The starting design is a nanobody (VHH) modelled against lipoate--protein ligase from a Candidatus Bathyarchaeota archaeon. All structures and outcomes here are computed predictions, untested by experiment.

Target sequence: MERSADYKASGGKLVRIRLTEEAGHIRSVRITGDFFLIPEESVGKLEKMLEDTPLREQEIRLLVNRFYSATQAQGAGVTPDDFVKALLATREV

Starting design: QVQLVETGGGLVQPGGSLRLSCTASGFTVGTNKMTWYRQAPGKQRELVAVILKNEPGGNYTDSVRGRFTISRDNTKNMVYLQMNSLKPEDTAVYYCNVPSYDSWGQGTQVTVSS

Predicted structure:
Amino acid sequence: MERSADYKASGGKLVRIRLTEEAGHIRSVRITGDFFLIPEESVGKLEKMLEDTPLREQEIRLLVNRFYSATQAQGAGVTPDDFVKALLATREV
Amino acid sequence: QVQLVETGGGLVQPGGSLRLSCTASGFTVGTNKMTWYRQAPGKQRELVAVILKNEPGGNYTDSVRGRFTISRDNTKNMVYLQMNSLKPEDTAVYYCNVPSYDSWGQGTQVTVSS
Repeated sequence: MERSADYKASGGKLVRIRLTEEAGHIRSVRITGDFFLIPEESVGKLEKMLEDTPLREQEIRLLVNRFYSATQAQGAGVTPDDFVKALLATREV
Repeated sequence: QVQLVETGGGLVQPGGSLRLSCTASGFTVGTNKMTWYRQAPGKQRELVAVILKNEPGGNYTDSVRGRFTISRDNTKNMVYLQMNSLKPEDTAVYYCNVPSYDSWGQGTQVTVSS
């Protein structure tokens, strides 16, 4: 099943999620938008970390927060909570 | 057929240690994300630790960070949870999980009591 969301982050930036979900788990995910992360390639790391993750807040929040601490990612116009909320927004019809 | 079997639970005093083992069959632990959950009586199942495929290090919830270590042994197809500095609030049934198959073990009881 394919799911998507366009989420307006608290800083006004767009976070766009396109994912495939099977039996309540993320199989693949693409995170795009007009936010700015440093290092630039760090978004791909988050995408890989989310593979085979239940589409649930507890699991998603753990991995998003770990992504920031492990990569020392810094975002302009986007926070860790914005990514969590964007991912969870894909559950809405 | 995918199966997971947890062992190593028991009764331990506060401050003590236990090592849980999860024996996997029907898939390879080294190429899969592996997860430990726990559930205390009357509470919802909560996430404890995750080890990502192809990574040696684990990821932990705040309640266990610094005390618990998740690891795997690919030659034995096993996942471990080393639990140190145990507290009464760690009392629960601990479950091993492979998210890609949405498969769970039967759980092993850990009781931390003086």

Numbering is sequential along each chain. Binder Lys33 in CDR1 hydrogen-bonds to target Thr53 and the backbone of Met49 and Glu51. From CDR2, Leu52 rests on target Met49, Lys53 and Glu55 form salt bridges with target Glu51 and Lys45, and Asn59 hydrogen-bonds to target Arg66. Framework residues Tyr37 and Leu47 meet the target helix around Glu59, while CDR3 lies against target strand residues His25, Arg27 and Asp52. Each variant is compared with its parent, the best design so far.

G58N/S100I/D102W comes out far behind in the prediction. In the parent, binder Gly58 grazes target Arg66, the Ser100 backbone bonds to target Arg27, and Asp102 leans on target His25. All three positions gain bulk, but the variant cannot be placed reliably, so the cause is unclear.

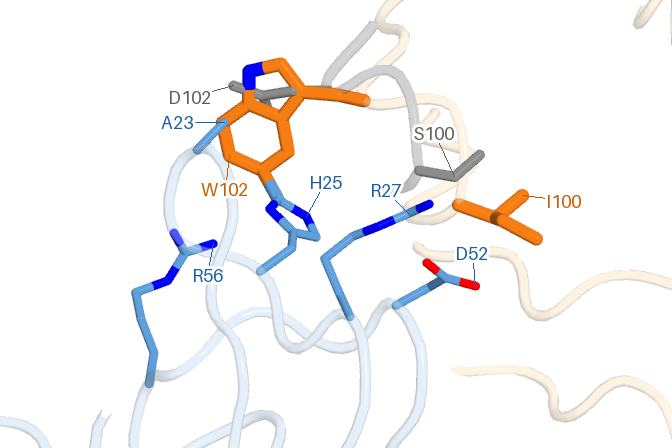
S100I and D102W near target His25, Arg27 and Asp52, with old side chains in gray, new ones in orange and target residues in blue. The close-ups each come from a single predicted structure, whose polar contacts are dashed; a bond that most other predictions lack is treated as absent in the text.

K33R scores far below the parent. Arginine keeps the charge, yet no dependable pose emerges. Lysine's compact ammonium group may fit among target Met49, Glu51 and Thr53 in a way that a broad, flat guanidinium group cannot.

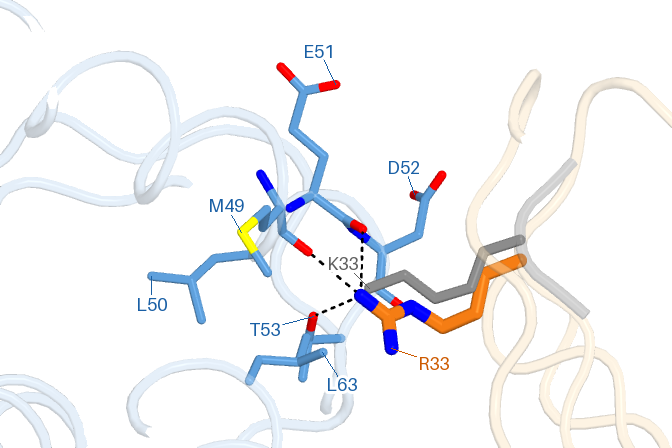
K33R beside target Met49, Glu51 and Thr53.

S100T/D102S is a much poorer predicted binder. It adds a branch next to target Asp52 and removes the carboxylate beside target His25. With its placement uncertain, neither mutation can be singled out.

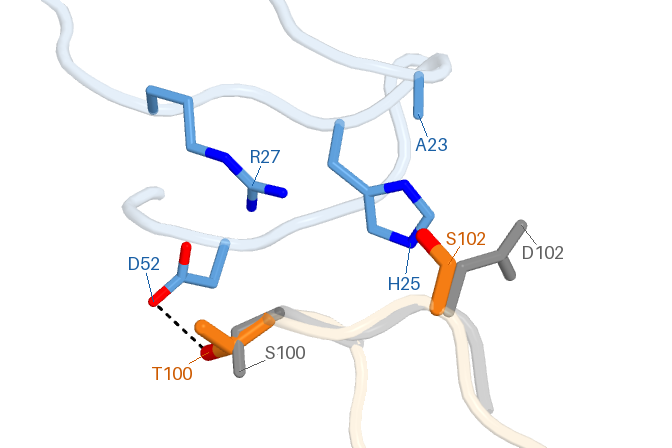
S100T/D102S with target His25, Arg27 and Asp52.

S100Y/D102W comes out behind in the prediction. Large aromatic rings replace the short polar side chains facing target Asp52 and His25, and the model is too uncertain to show what they touch.

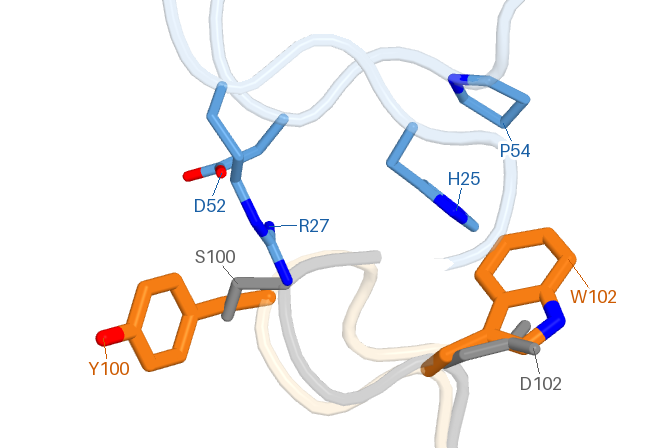
S100Y/D102W near target His25, Asp52 and Pro54.

L52H scores far below the parent. The variant has no well-defined pose, possibly because a polar imidazole is a poor substitute for leucine against the hydrophobic side chain of target Met49.

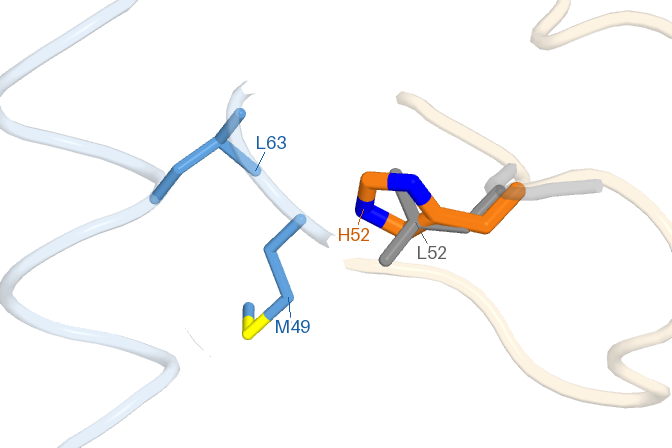
L52H laid onto the parent's pose, with target Met49 and Leu63.

V50I/P99H/S100A comes out far ahead in the prediction and becomes the parent. Binder Val50 hardly reaches target Leu62, whereas Ile50, one carbon larger, sits against both Leu62 and Leu63. Where binder Pro99 touches only target Asp52, His99 also contacts target Pro54 and hydrogen-bonds to His25. Its backbone takes over the bond to target Arg27 from position 100, while Ala100 stays on target Asp52. Fuller hydrophobic packing and the added polar contact could both help, but their shares cannot be separated.

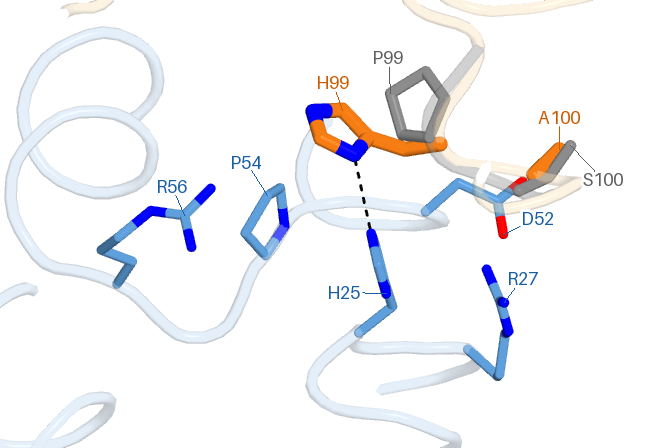
P99H and S100A among target His25, Arg27, Asp52 and Pro54.

K33Y/L52N is a far poorer predicted binder than this new parent. It gives up both the ammonium group that bonds to the target backbone and the nonpolar side chain on target Met49, and no reliable pose results.

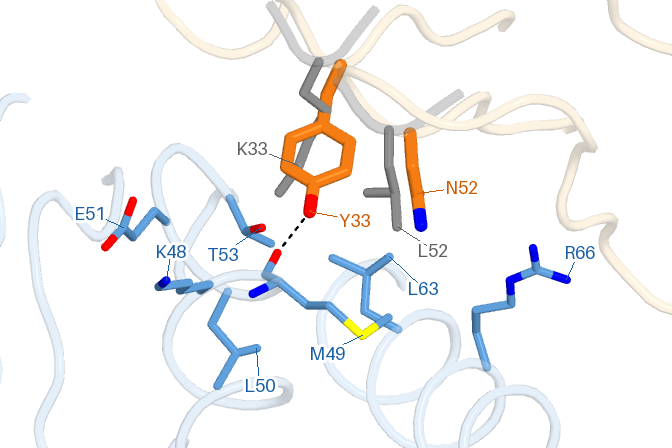
K33Y/L52N near target Met49, Glu51 and Thr53.

K33R, now on the new parent, scores far below it. Binder Arg33 merely touches target Thr53, making none of lysine's hydrogen bonds. CDR3 also loses contacts with target His25, Arg27 and Asp52, suggesting that the longer side chain unsettles the neighboring loop.

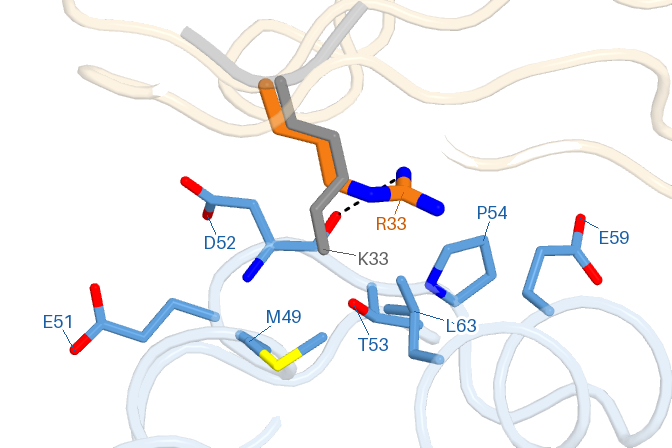
K33R with target Met49, Glu51, Asp52 and Thr53.

K33R/I50L falls far behind in the prediction. Here binder Arg33 bonds to target Thr53 and the Asp52 backbone, missing Met49 and Glu51, while Leu50 keeps isoleucine's partners. CDR3 again loses its bond to target Arg27, so substitute hydrogen bonds apparently do not restore the parent's geometry.

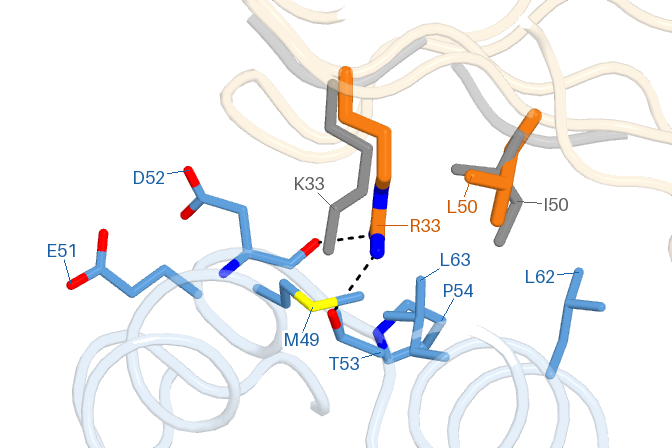
K33R/I50L beside target Asp52, Thr53, Leu62 and Leu63.

D102L scores above the parent and is carried forward. Binder Leu102 keeps the contact with target His25 and extends to Ala23 in a nearby target loop. A nonpolar side chain probably suits this ring and methyl group better than a carboxylate, which is costly to strip of water.

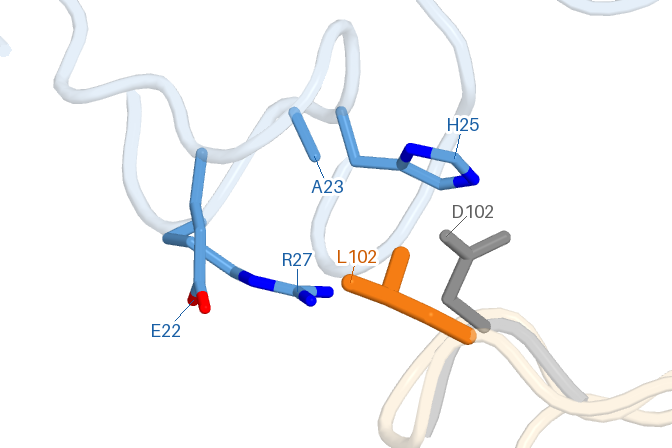
D102L next to target Ala23 and His25.

With K33R/I50R/L102F, predicted binding is much poorer. Besides repeating the arginine at position 33, the variant puts a charge where binder Ile50 meets target Leu62 and Leu63, and a ring near target His25. No trustworthy pose is available to separate these effects.

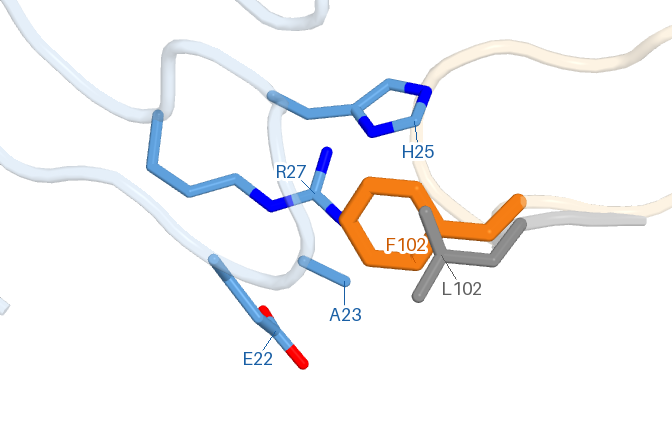
L102F laid onto the parent's pose, near target Ala23 and His25.

I50L/A100M comes out far behind in the prediction. Binder Leu50 still meets target Leu62 and Leu63, and Met100 still meets target Asp52, so the contacts do not explain the drop. Altered branching at 50 or extra bulk at 100 might be responsible.

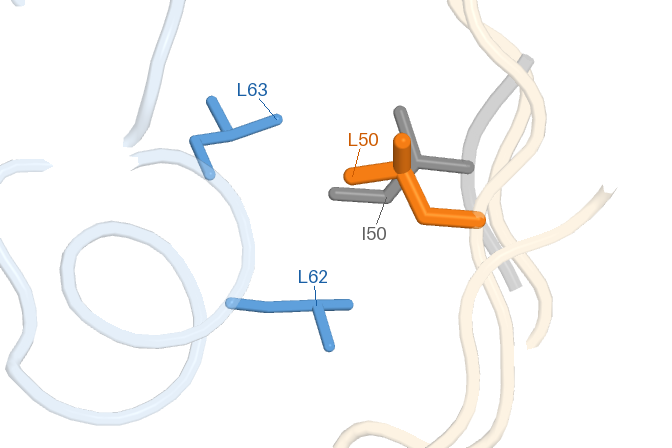
I50L against target Leu62 and Leu63.

G58E/N59T is a better predicted binder and becomes the parent. Binder Gly58 has no stable contact, but Glu58 hydrogen-bonds to target Arg66 through backbone. Thr59 gives up asparagine's bond to that arginine while staying against it and target Leu62. Binder Pro56 newly touches target Met49 and Arg66, with a backbone bond to the latter. The gain may come from CDR2 settling closer around Arg66, as no salt bridge to the glutamate appears.

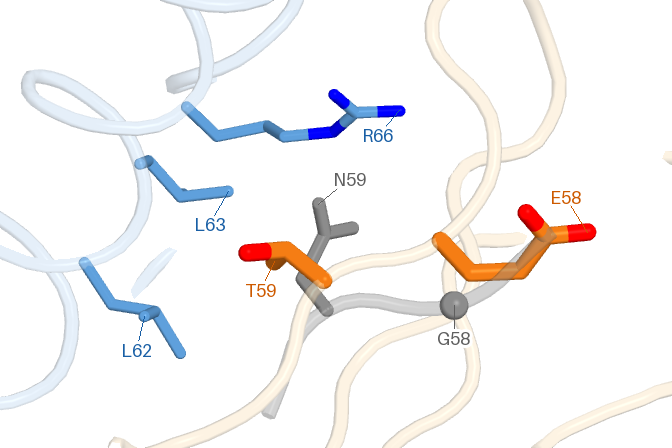
G58E/N59T with target Leu62, Leu63 and Arg66.

E58D/L102K scores below the parent. Binder Asp58 retains the backbone bond to target Arg66, but Lys102 leaves target His25 and brings a positive charge close to Arg27. Binder His99 loses its hold on target Arg27 and Asp52, and Pro56 its bond to target Arg66. Charge repulsion is a plausible contributor, though it is not isolated.

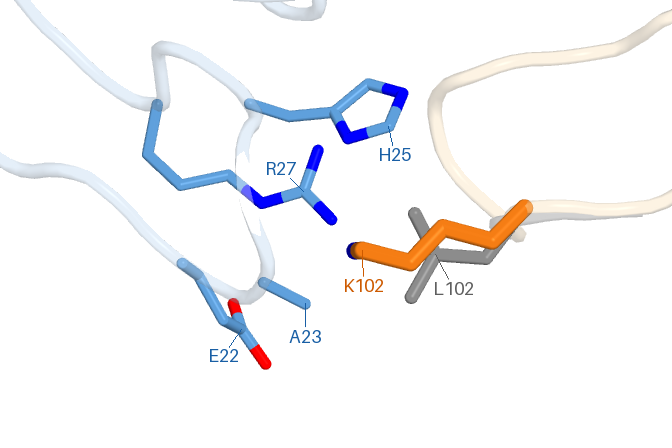
L102K near target Ala23, His25 and Arg27.

The prediction puts I50Y far behind. Binder Tyr50 reaches target Glu59 as well as Leu62 and Leu63, but Pro56 loses its bond to target Arg66 and Ala100 parts from target Asp52. The large ring may prop the surfaces apart, gaining a local contact at the expense of others.

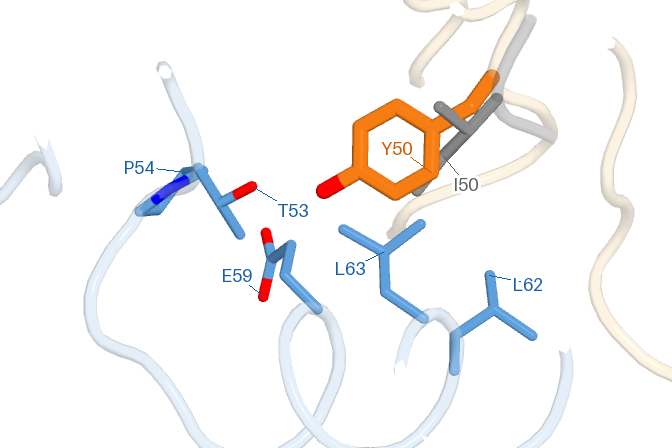
I50Y beside target Glu59, Leu62 and Leu63.

K33R/I50K/P56V is a much poorer predicted binder. It alters the hydrogen-bonding group at 33, offers a charge to target Leu62 and Leu63, and removes the proline lying on target Met49, Arg66 and Ala70. The pose is unresolved, and K33R alone could account for the result.

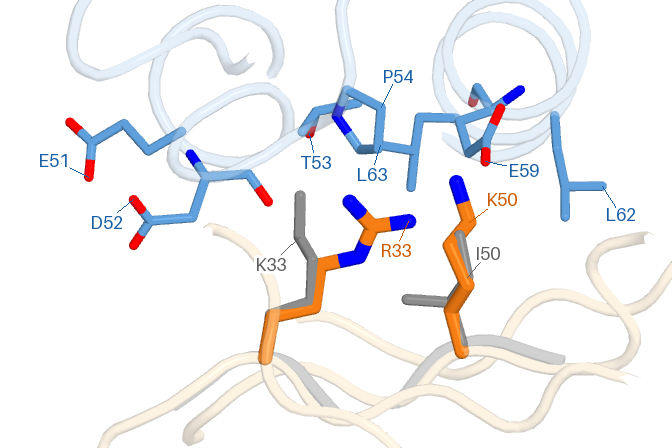
K33R and I50K laid onto the parent's pose, with target Glu51, Thr53, Leu62 and Leu63.

L52I/K53R/P56V comes out behind in the prediction. Binder Ile52 contacts target Leu63 instead of Met49, and Arg53 only brushes target Glu51, losing the salt bridge. Binder Val56 keeps target Met49 and the backbone bond to Arg66 but no longer packs against Arg66 or Ala70. Any of these losses may matter.

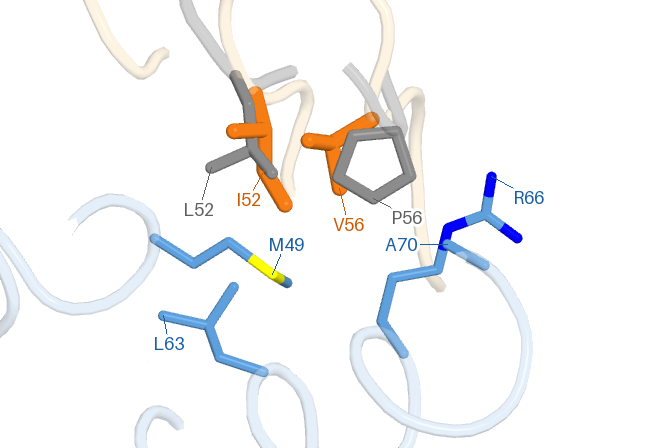
L52I and P56V among target Met49, Leu63, Arg66 and Ala70.

L52M/T59R/A100F scores far below the parent. Binder Arg59 could repel target Arg66, Phe100 could crowd target Asp52, and Met52 changes the packing on target Met49. Without a reliable pose, these explanations remain tentative.

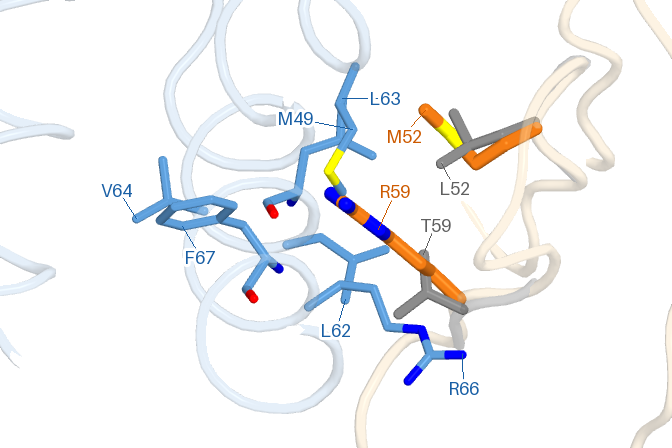
L52M and T59R laid onto the parent's pose, near target Met49, Leu62 and Arg66.

The best design overall carries V50I/G58E/N59T/P99H/S100A/D102L. It is a far better predicted binder than the start, with a confidently modelled interface.

Final design: QVQLVETGGGLVQPGGSLRLSCTASGFTVGTNKMTWYRQAPGKQRELVAIILKNEPGETYTDSVRGRFTISRDNTKNMVYLQMNSLKPEDTAVYYCNVHAYLSWGQGTQVTVSS

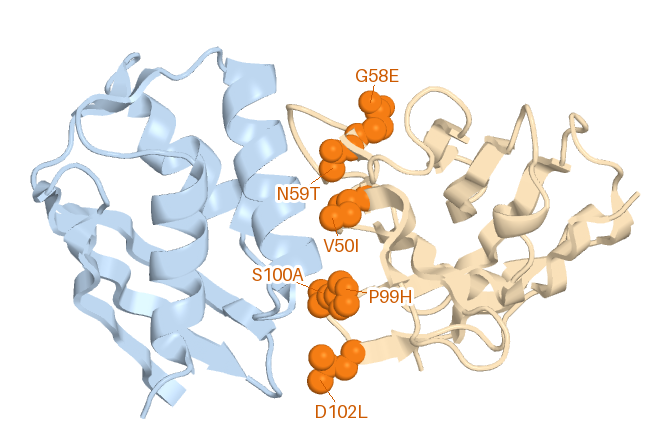
The final complex, with the target in pale blue, the binder in pale orange and side chains that differ from the start as orange spheres.

Against this target, the predictions favor a binder with Lys33 bonding to target Thr53 and the backbone of Met49 and Glu51, supported by closely fitted aliphatic side chains: Ile50 on target Leu62 and Leu63, Leu52 on target Met49, and Leu102 on target Ala23 and His25. In CDR3 they favor His99 with a small Ala100 over the target strands. In CDR2 they favor Pro56, Glu58 and Thr59 around target Arg66, with Lys53 paired to target Glu51. Framework Tyr37 and Leu47 hold the target helix but are not varied.

The clearest things to avoid, each seen as a single mutation, are arginine at binder position 33, tyrosine at 50 and histidine at 52. Combined mutations also argue, less directly, against leucine or a positive charge at 50, bulk at 100, and positive charges facing target Arg27 or Arg66.